The surface this binder covers lies on a thioredoxin family protein from Bacillus. It is a largely hydrophobic strip, formed by helices and adjoining loops and bordered by charged side chains.

Target sequence: MVVEEWQEIRTGDIMKHKELALFLFTPICGTCKLAEKMLTVIQELLPDFPIKKVNLNYTPELASEWEIQSVPCLLLFKHGVLIKKIFAFQSVDYLYKEIKYLCSTEE

Starting minibinder sequence: SVDELQKQIKKLIKILDDLLEDNDDEEFREEFKRVKEKKRAVEKGGDVSVEDLKKIMEKILKLISKILIKEFDKDDDDDN

Computed backbone of the complex, before any changes:
């Protein structure tokens, strides 16, 4: 099971989703491999929740636009608005709770 | 819903089975056994509650996290 990779990101792509998680990584980042494994478990639990991974080497404008200081990084969006940046992934249950909270704030 | 949570827990148990297939750690296997026993006890009690299932799911997710972190640390140590 694999988190889908986006090669190019446009604001319109982010705006299309009610909620979205963008996982920012680089190929040489060892801890990004652990982070992706955790997100893969979450994708199994939430198959309709969009989680996409982005190679930050190909999207340098994201680093500047959202002030990304390090990878791995998870960006949580709601209606195209960046709600949270997560740099310390901690655990699968932490990430799951954060995503469920993101989904609950609309009501 | 109870039904959806039970389906999700079943998926997570399959993930744990796969993770532990290649892992000889007795402590993780014992913790997995205890989680499965708690699941059976909750479901056998009759009225299965959402809260009880959420607690079981949290325990499973924490266990998965421990296994993934341990395997990452093991690979980082270069176990040729």
């Amino acid at each position: 099971m694999v988190v889908e990779e986006w090669q190019e990101i446009r604001t319109g792509d982010i705006m299309k989703h009610k909620e979205l998680a963008l996982f920012l990584f680089t190929p040489i980042c060892g801890t990004c491999k652990l982070a992706e494994k955790m997100l893969t478990v979450i994708q199994e639990l939430l198959p309709d929740f969009p989680i996409k991974k982005v190679n930050l080497n190909y999207t340098p404008e994201l680093a500047s636009e959202w002030e990304i200081q390090s990878v791995p990084c998870l960006l949580l969006f709601k209606h195209g608005v960046l709600i949270k940046k997560i740099f310390a992934f901690q655990s699968v249950d932490y990430l799951y709770k954060e995503i469920k909270y993101l989904c609950s704030t609309e009501e | 819903s109870v039904d959806e949570l039970q389906k999700q827990i079943k998926k997570l148990i399959k993930i744990l089975d796969d993770l532990l297939e290649d892992n000889d750690d007795e402590e993780f296997r014992e913790e997995f056994k205890r989680v499965k026993e708690k699941k059976r006890a909750v479901e056998k009690g009759g009225d299965v509650s959402v809260e009880d299932l959420k607690k079981i799911m949290e325990k499973i997710l924490k266990l998965i996290s421990k296994i993934l972190i341990k395997e990452f640390d093991k690979d980082d140590d270069d176990d040729n």

Nothing here was tested experimentally: all structures and effects on binding are computed predictions.

The binder's first helix meets target Glu44 and Leu45. Its third helix runs from target Tyr96 and Asp93, past Met38 and Leu34, to Gly30. Each variant carries substitutions in the binder and is compared with the reference, the best design so far.

## Variant 1

Problem: Do Glu4→Arg, Leu16→Ala and Glu58→Thr make the binder less effective?

Solution: No, it is predicted to be more effective, and this becomes the reference. In the third helix, Glu58 forms a salt bridge with target Lys97 but sits near the like-charged Asp93. Neutral Thr gives up both interactions, and relieving the repulsion may help. Arg4 approaches target Lys100, also a like charge, while position 16 makes no lasting contact. No single substitution can be credited.

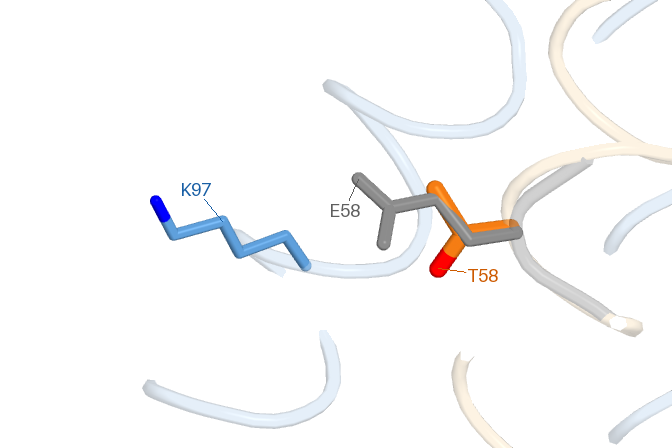
Glu58→Thr beside target Lys97, with the old side chain gray, the new one orange and target residues blue. Throughout, dashed lines are the polar contacts of just the one model drawn; a bond that most other predictions lack is treated as absent in the text.

## Variant 2

Problem: How would binding shift with Leu12→Val, Ile64→Pro, Ser65→Gly and Ile69→Leu?

Solution: It would likely weaken greatly, and no reliable complex emerges. Proline and glycine both destabilize helices, so the third helix may suffer. Gly also lacks the hydroxyl of Ser65, which hydrogen-bonds to the backbone of target Val92.

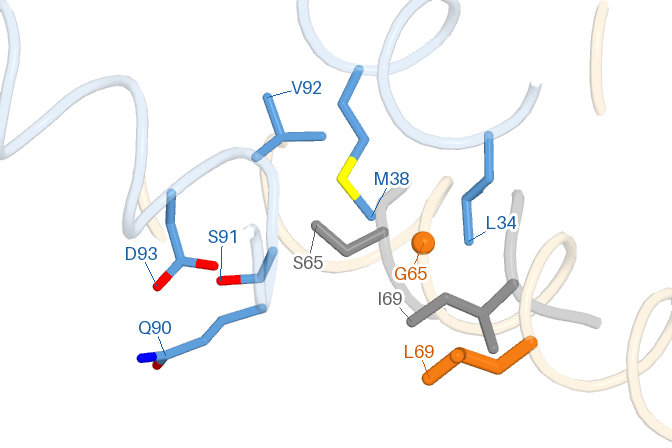
Ser65→Gly and Ile69→Leu, overlaid on the reference pose, near target Leu34, Met38 and Val92.

## Variant 3

Problem: Is a variant with Lys11→Arg, Leu12→Lys, Leu68→Asp and Ile69→Met likely to gain or lose affinity?

Solution: It is predicted to lose a great deal, and its placement is uncertain. In the reference, Leu12 rests on target Leu45, and Leu68 on Lys37 and Met38. Putting charges into these greasy contacts is probably costly.

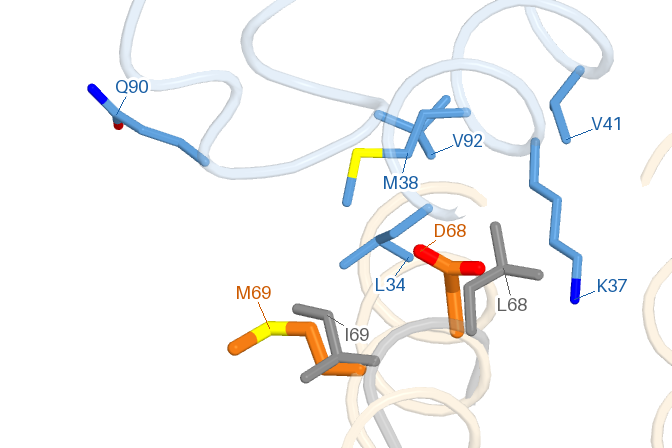
Leu68→Asp and Ile69→Met, overlaid on the reference pose, near target Leu34, Lys37 and Met38.

## Variant 4

Problem: Do Lys11→Tyr, Leu61→Trp, Ile64→Tyr and Phe72→Ser reduce affinity?

Solution: Yes, predicted affinity falls sharply, with no dependable binding arrangement. Leu61 fits against target Val92, Asp93 and Tyr96, and large rings at 61 and 64 may crowd that area. Ser is probably too small to replace Phe72 over target Gly30, Thr31 and Leu34.

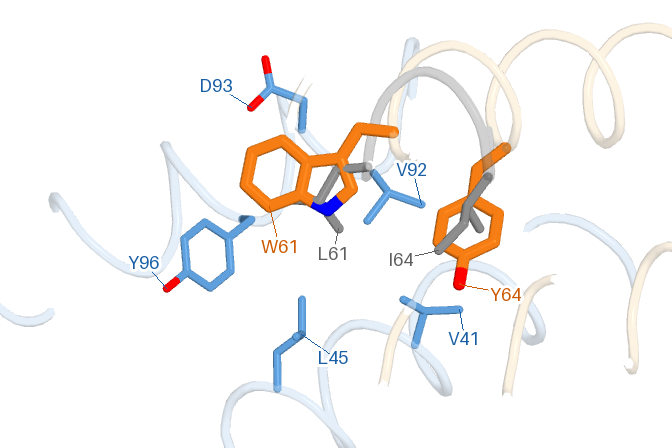
Leu61→Trp and Ile64→Tyr with target Val41, Val92 and Tyr96.

## Variant 5

Problem: In what direction, if any, would Gln8→Lys, Glu30→Lys and Phe72→His move binding?

Solution: Predicted binding stays about level, so the reference stands. Lys8 keeps Gln's packing against target Leu45 but loses the hydrogen bond to its backbone. His72 still covers target Gly30 and Leu34, though not Thr31, suggesting that another ring can serve. Binder position 30 stays off the interface.

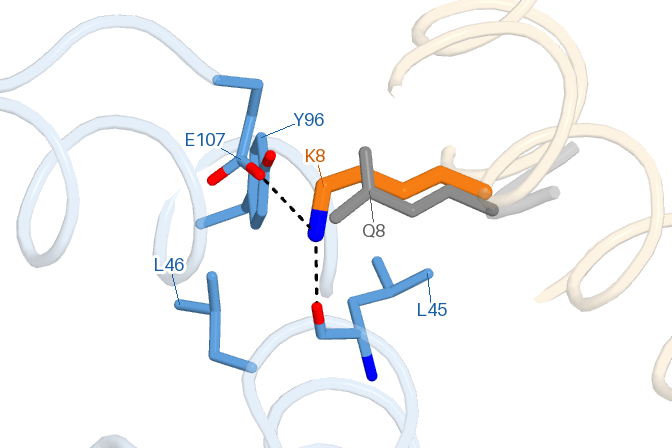
Gln8→Lys near target Leu45, Leu46 and Tyr96.

## Variant 6

Problem: Should the combination Gln8→Tyr, Leu61→Ile and Lys62→Leu be avoided?

Solution: Yes, modelled binding drops steeply, and the binder finds no convincing position. Ile branches close to the backbone and may fit poorly against target Val92 and Tyr96. Replacing Lys62 also removes a positive charge beside target Asp93.

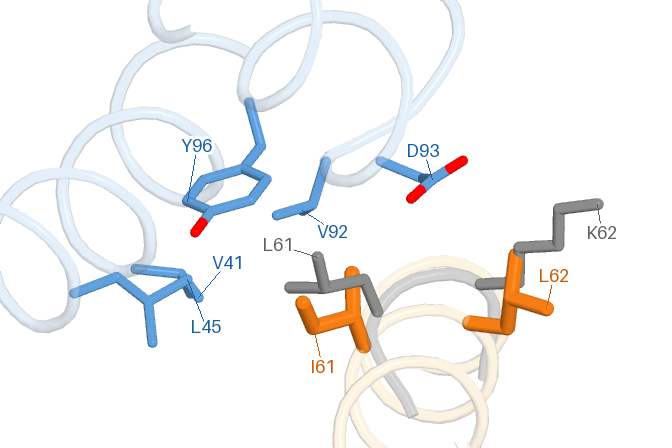
Leu61→Ile and Lys62→Leu with target Val92, Asp93 and Tyr96.

## Variant 7

Problem: Do Arg4→Lys, Thr58→Ser, Lys62→Pro and Leu68→Gly make the binder less effective?

Solution: Yes, much less in the prediction, which settles on no trustworthy complex. Pro62 probably distorts the third helix, while Gly68 leaves no side chain to lie against target Lys37 and Met38.

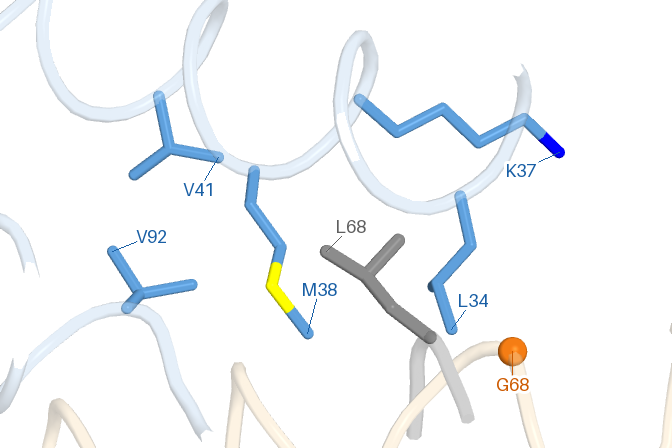
Leu68→Gly, overlaid on the reference pose, near target Lys37, Met38 and Val41.

## Variant 8

Problem: How would binding respond to Leu12→Asn, Ile15→Arg, Leu61→Val and Ile64→Leu?

Solution: It would probably be far weaker, and the docking is unreliable. In the first helix, Leu12 covers target Leu45, and Ile15 touches Val41 and Glu44. Making both polar while shortening residue 61 plausibly erodes the hydrophobic contact.

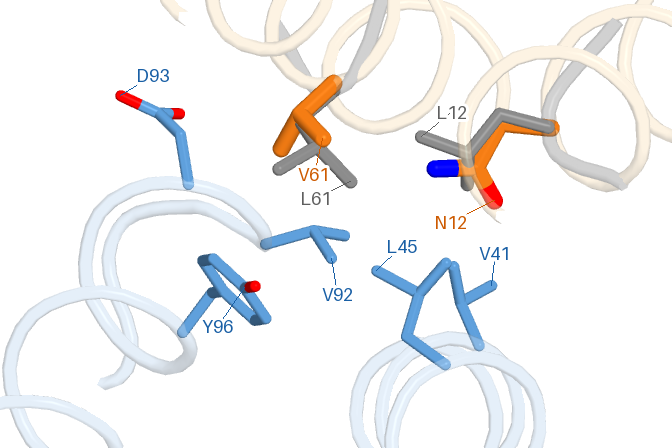
Leu61→Val and Leu12→Asn, overlaid on the reference pose, near target Leu45, Val92 and Tyr96.

## Variant 9

Problem: Would Leu12→Ile, Leu61→Ala, Ile69→Val and Phe72→Tyr gain or lose affinity?

Solution: A large loss is predicted. Ala61 no longer reaches target Tyr96, and Val69 only grazes Leu34 and Met38. Ile12 and Tyr72 keep their predecessors' contacts, but binder Gln8 loses its packing on target Leu45, and Lys11 its hydrogen bond to Glu44. The smaller side chains seem to leave the interface underfilled.

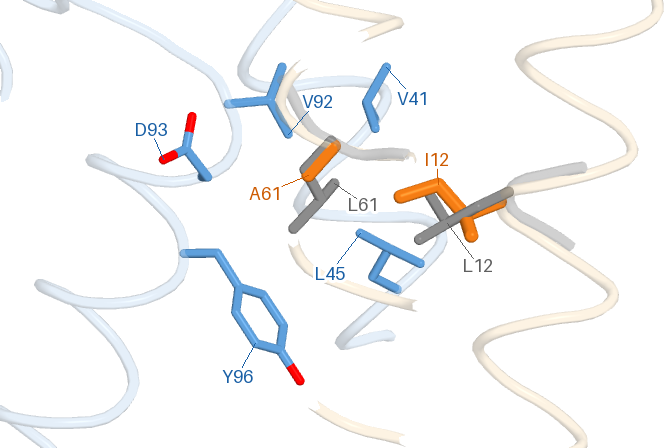
Leu61→Ala and Leu12→Ile with target Leu45, Val92 and Tyr96.

## Variant 10

Problem: Do Gln8→Lys, Ser65→Thr and Asp79→Asn reduce affinity?

Solution: No, computed affinity seems steady, and the reference is unchanged. Thr65, with its hydroxyl, preserves the hydrogen bond to target Val92 and the contact with Ser91. Lys8 hydrogen-bonds to target Tyr96 instead of Leu45, but nears positive Lys100. Binder Ile69 slips off target Met38, and position 79 has no steady partner.

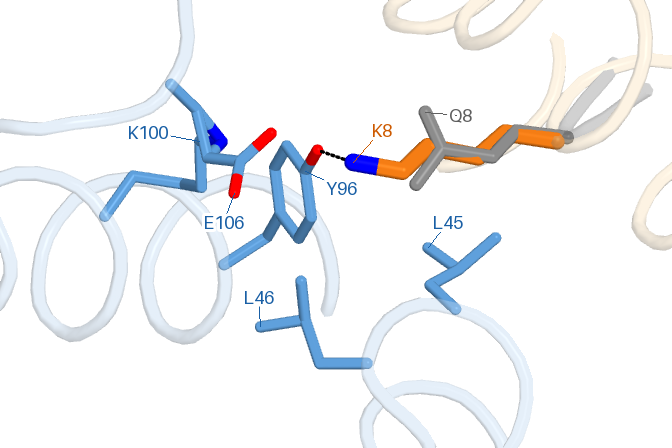
Gln8→Lys with target Leu45, Tyr96 and Lys100.

## Variant 11

Problem: Which way, if any, would Gln8→Arg, Lys11→Ser, Ser65→Ala and Asp75→Glu move binding?

Solution: Far downward, by prediction, with the binder's position left in doubt. Gln8, Lys11 and Ser65 hydrogen-bond to the target backbone at Leu45, Glu44 and Val92, respectively. The first bond appears dispensable in variants 5 and 10, so short Ser11 and hydroxyl-free Ala65 are plausible suspects.

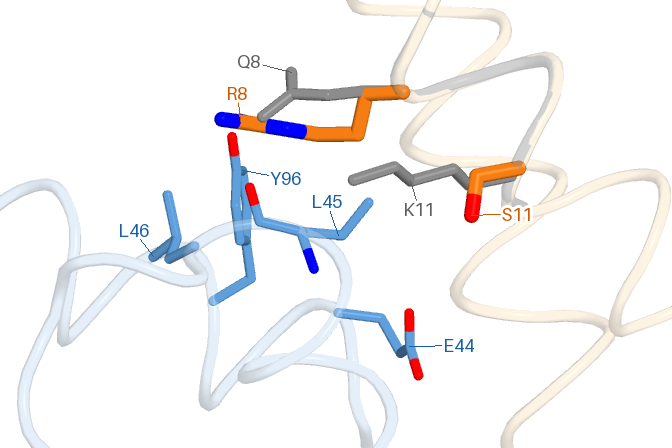
Gln8→Arg and Lys11→Ser, overlaid on the reference pose, near target Glu44 and Leu45.

## Variant 12

Problem: Should Gln8→Asn, Ser65→Arg, Leu68→Ile and Ile69→Tyr together be avoided?

Solution: Yes, expected binding is far poorer, and no credible complex forms. Long, charged Arg may not fit where Ser65 nestles against target Ser91 and Val92. The changes at 68 and 69 could also disturb packing around target Met38.

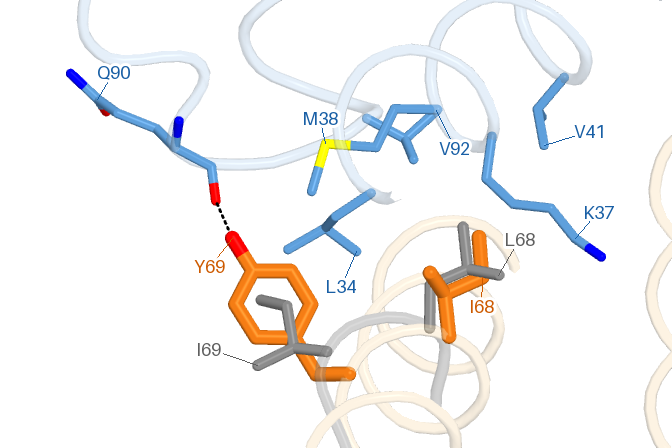
Leu68→Ile and Ile69→Tyr with target Leu34, Lys37 and Met38.

## Variant 13

Problem: Do Met57→Leu, Leu61→Ile and Ser65→Phe make the binder less effective?

Solution: Yes, it is predicted to be far less effective, with no secure placement. Phe65 brings bulk and cannot make the side-chain hydrogen bond to target Val92. The other substitutions reshape residues that lean on target Tyr96 and may contribute.

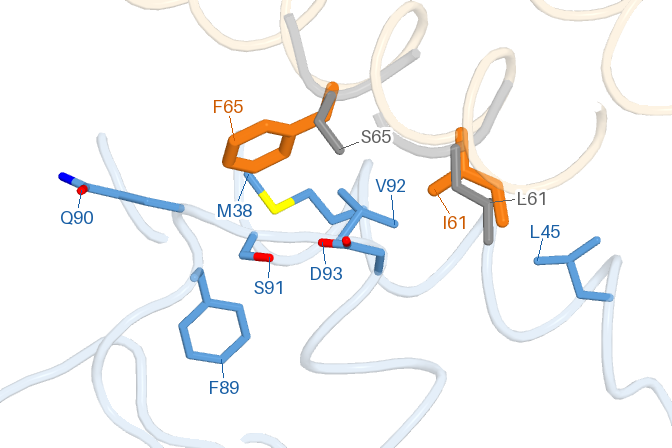
Leu61→Ile and Ser65→Phe with target Ser91, Val92 and Asp93.

## Variant 14

Problem: How would binding shift with Gln8→Lys, Asn23→Val, Leu61→Met and Ser65→Thr?

Solution: It would probably strengthen, and this becomes the reference. Met61 retains Leu's contacts with target Val92, Asp93 and Tyr96, where its flexible chain may fit better. Lys8 and Thr65 behave as in variant 10, and Val23, in a loop, has no lasting target contact.

Salt bridges appear from binder Lys62 to target Asp93 and from binder Glu71 to target Lys37. Thr58 settles against Asp93, Arg4 leaves Lys100, and Ile69 loses Met38. Since variant 10 is neutral, Met61 or Val23 may make the difference, but neither is tested alone.

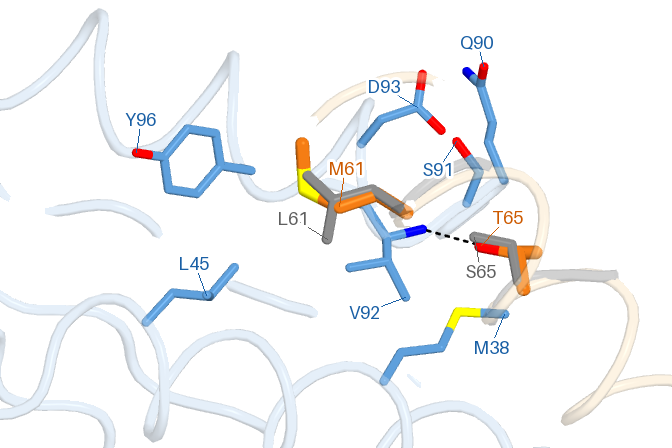
Leu61→Met and Ser65→Thr with target Ser91, Val92, Asp93 and Tyr96.

## Variant 15

Problem: Are Ile15→Lys, Ile69→Trp and Phe72→Tyr likely to gain or lose affinity?

Solution: Likely neither; predicted affinity holds and the reference stays. Lys15 keeps contact with target Val41 but not Glu44. The larger Trp69 reaches target Met38 as well as Leu34, and Tyr72 covers the same patch as Phe. This end of the interface seems to have room for rings.

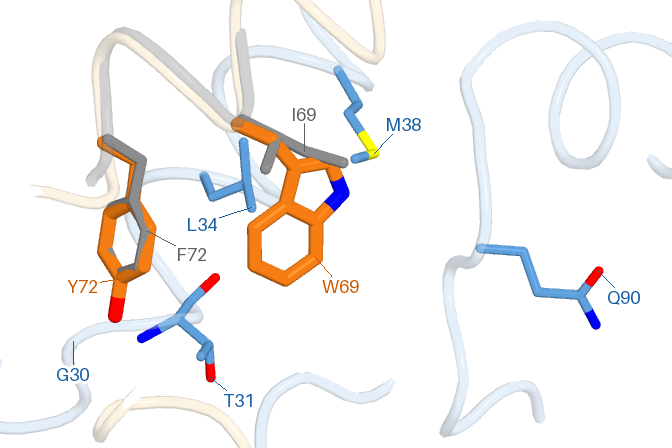
Phe72→Tyr and Ile69→Trp with target Gly30, Thr31, Leu34 and Met38.

## Variant 16

Problem: Do Thr58→Lys, Lys62→Phe, Thr65→Met and Ile69→Trp reduce affinity?

Solution: Yes, predicted affinity decreases. Lys58 still touches target Asp93 but approaches like-charged Lys97, and Phe62 abandons Asp93 and its salt bridge. Met65 gains target Met38 but loses the hydrogen bond to Val92. Trp69, touching only Leu34 here, is tolerated in variant 15, so the polar changes are the likelier cause.

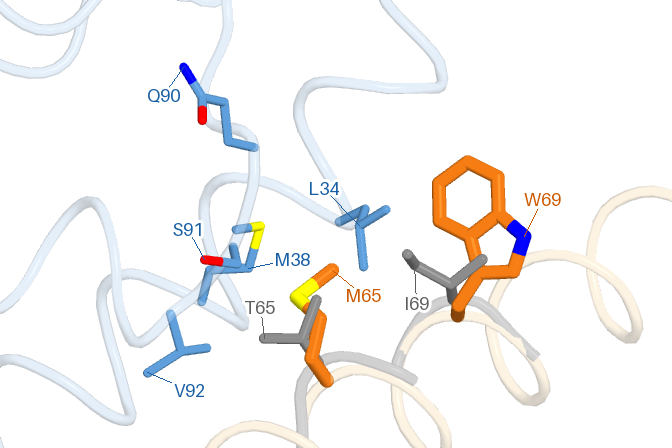
Thr65→Met and Ile69→Trp with target Leu34, Met38, Ser91 and Val92.

## What the target wants

The best design is variant 14, which also carries the substitutions of variant 1. It is predicted to bind better than the start, through a confidently modelled interface.

Final sequence: SVDRLQKKIKKLIKIADDLLEDVDDEEFREEFKRVKEKKRAVEKGGDVSVEDLKKIMTKIMKLITKILIKEFDKDDDDDN

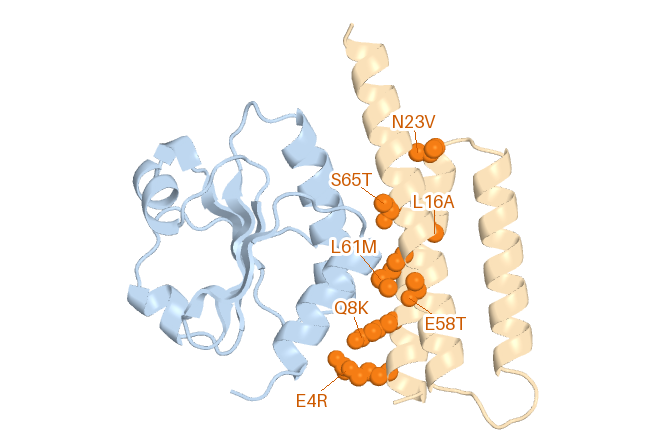
The final complex, with the target pale blue, the binder pale orange and side chains that differ from the start as orange spheres.

Because substitutions come in groups, individual preferences are inferences. The predictions favor hydrophobic packing, with binder Leu12 on target Leu45, Met57 on Tyr96, Met or Leu at 61 on Val92 and Tyr96, and Leu68 on Met38. Near target Leu34, they accept Ile or Trp at 69 and Phe, Tyr or His at 72.

For polar contacts, they favor Ser or Thr at 65 and Lys at 11 to bond with the target backbone, neutral Thr at 58 between target Asp93 and Lys97, and Lys62 and Glu71 opposite Asp93 and Lys37. Binder positions 8 and 15 tolerate Lys.

They disfavor proline or glycine in the third helix, polar residues at 12 or 68, small, very bulky or beta-branched side chains at 61, and losing the hydroxyl at 65.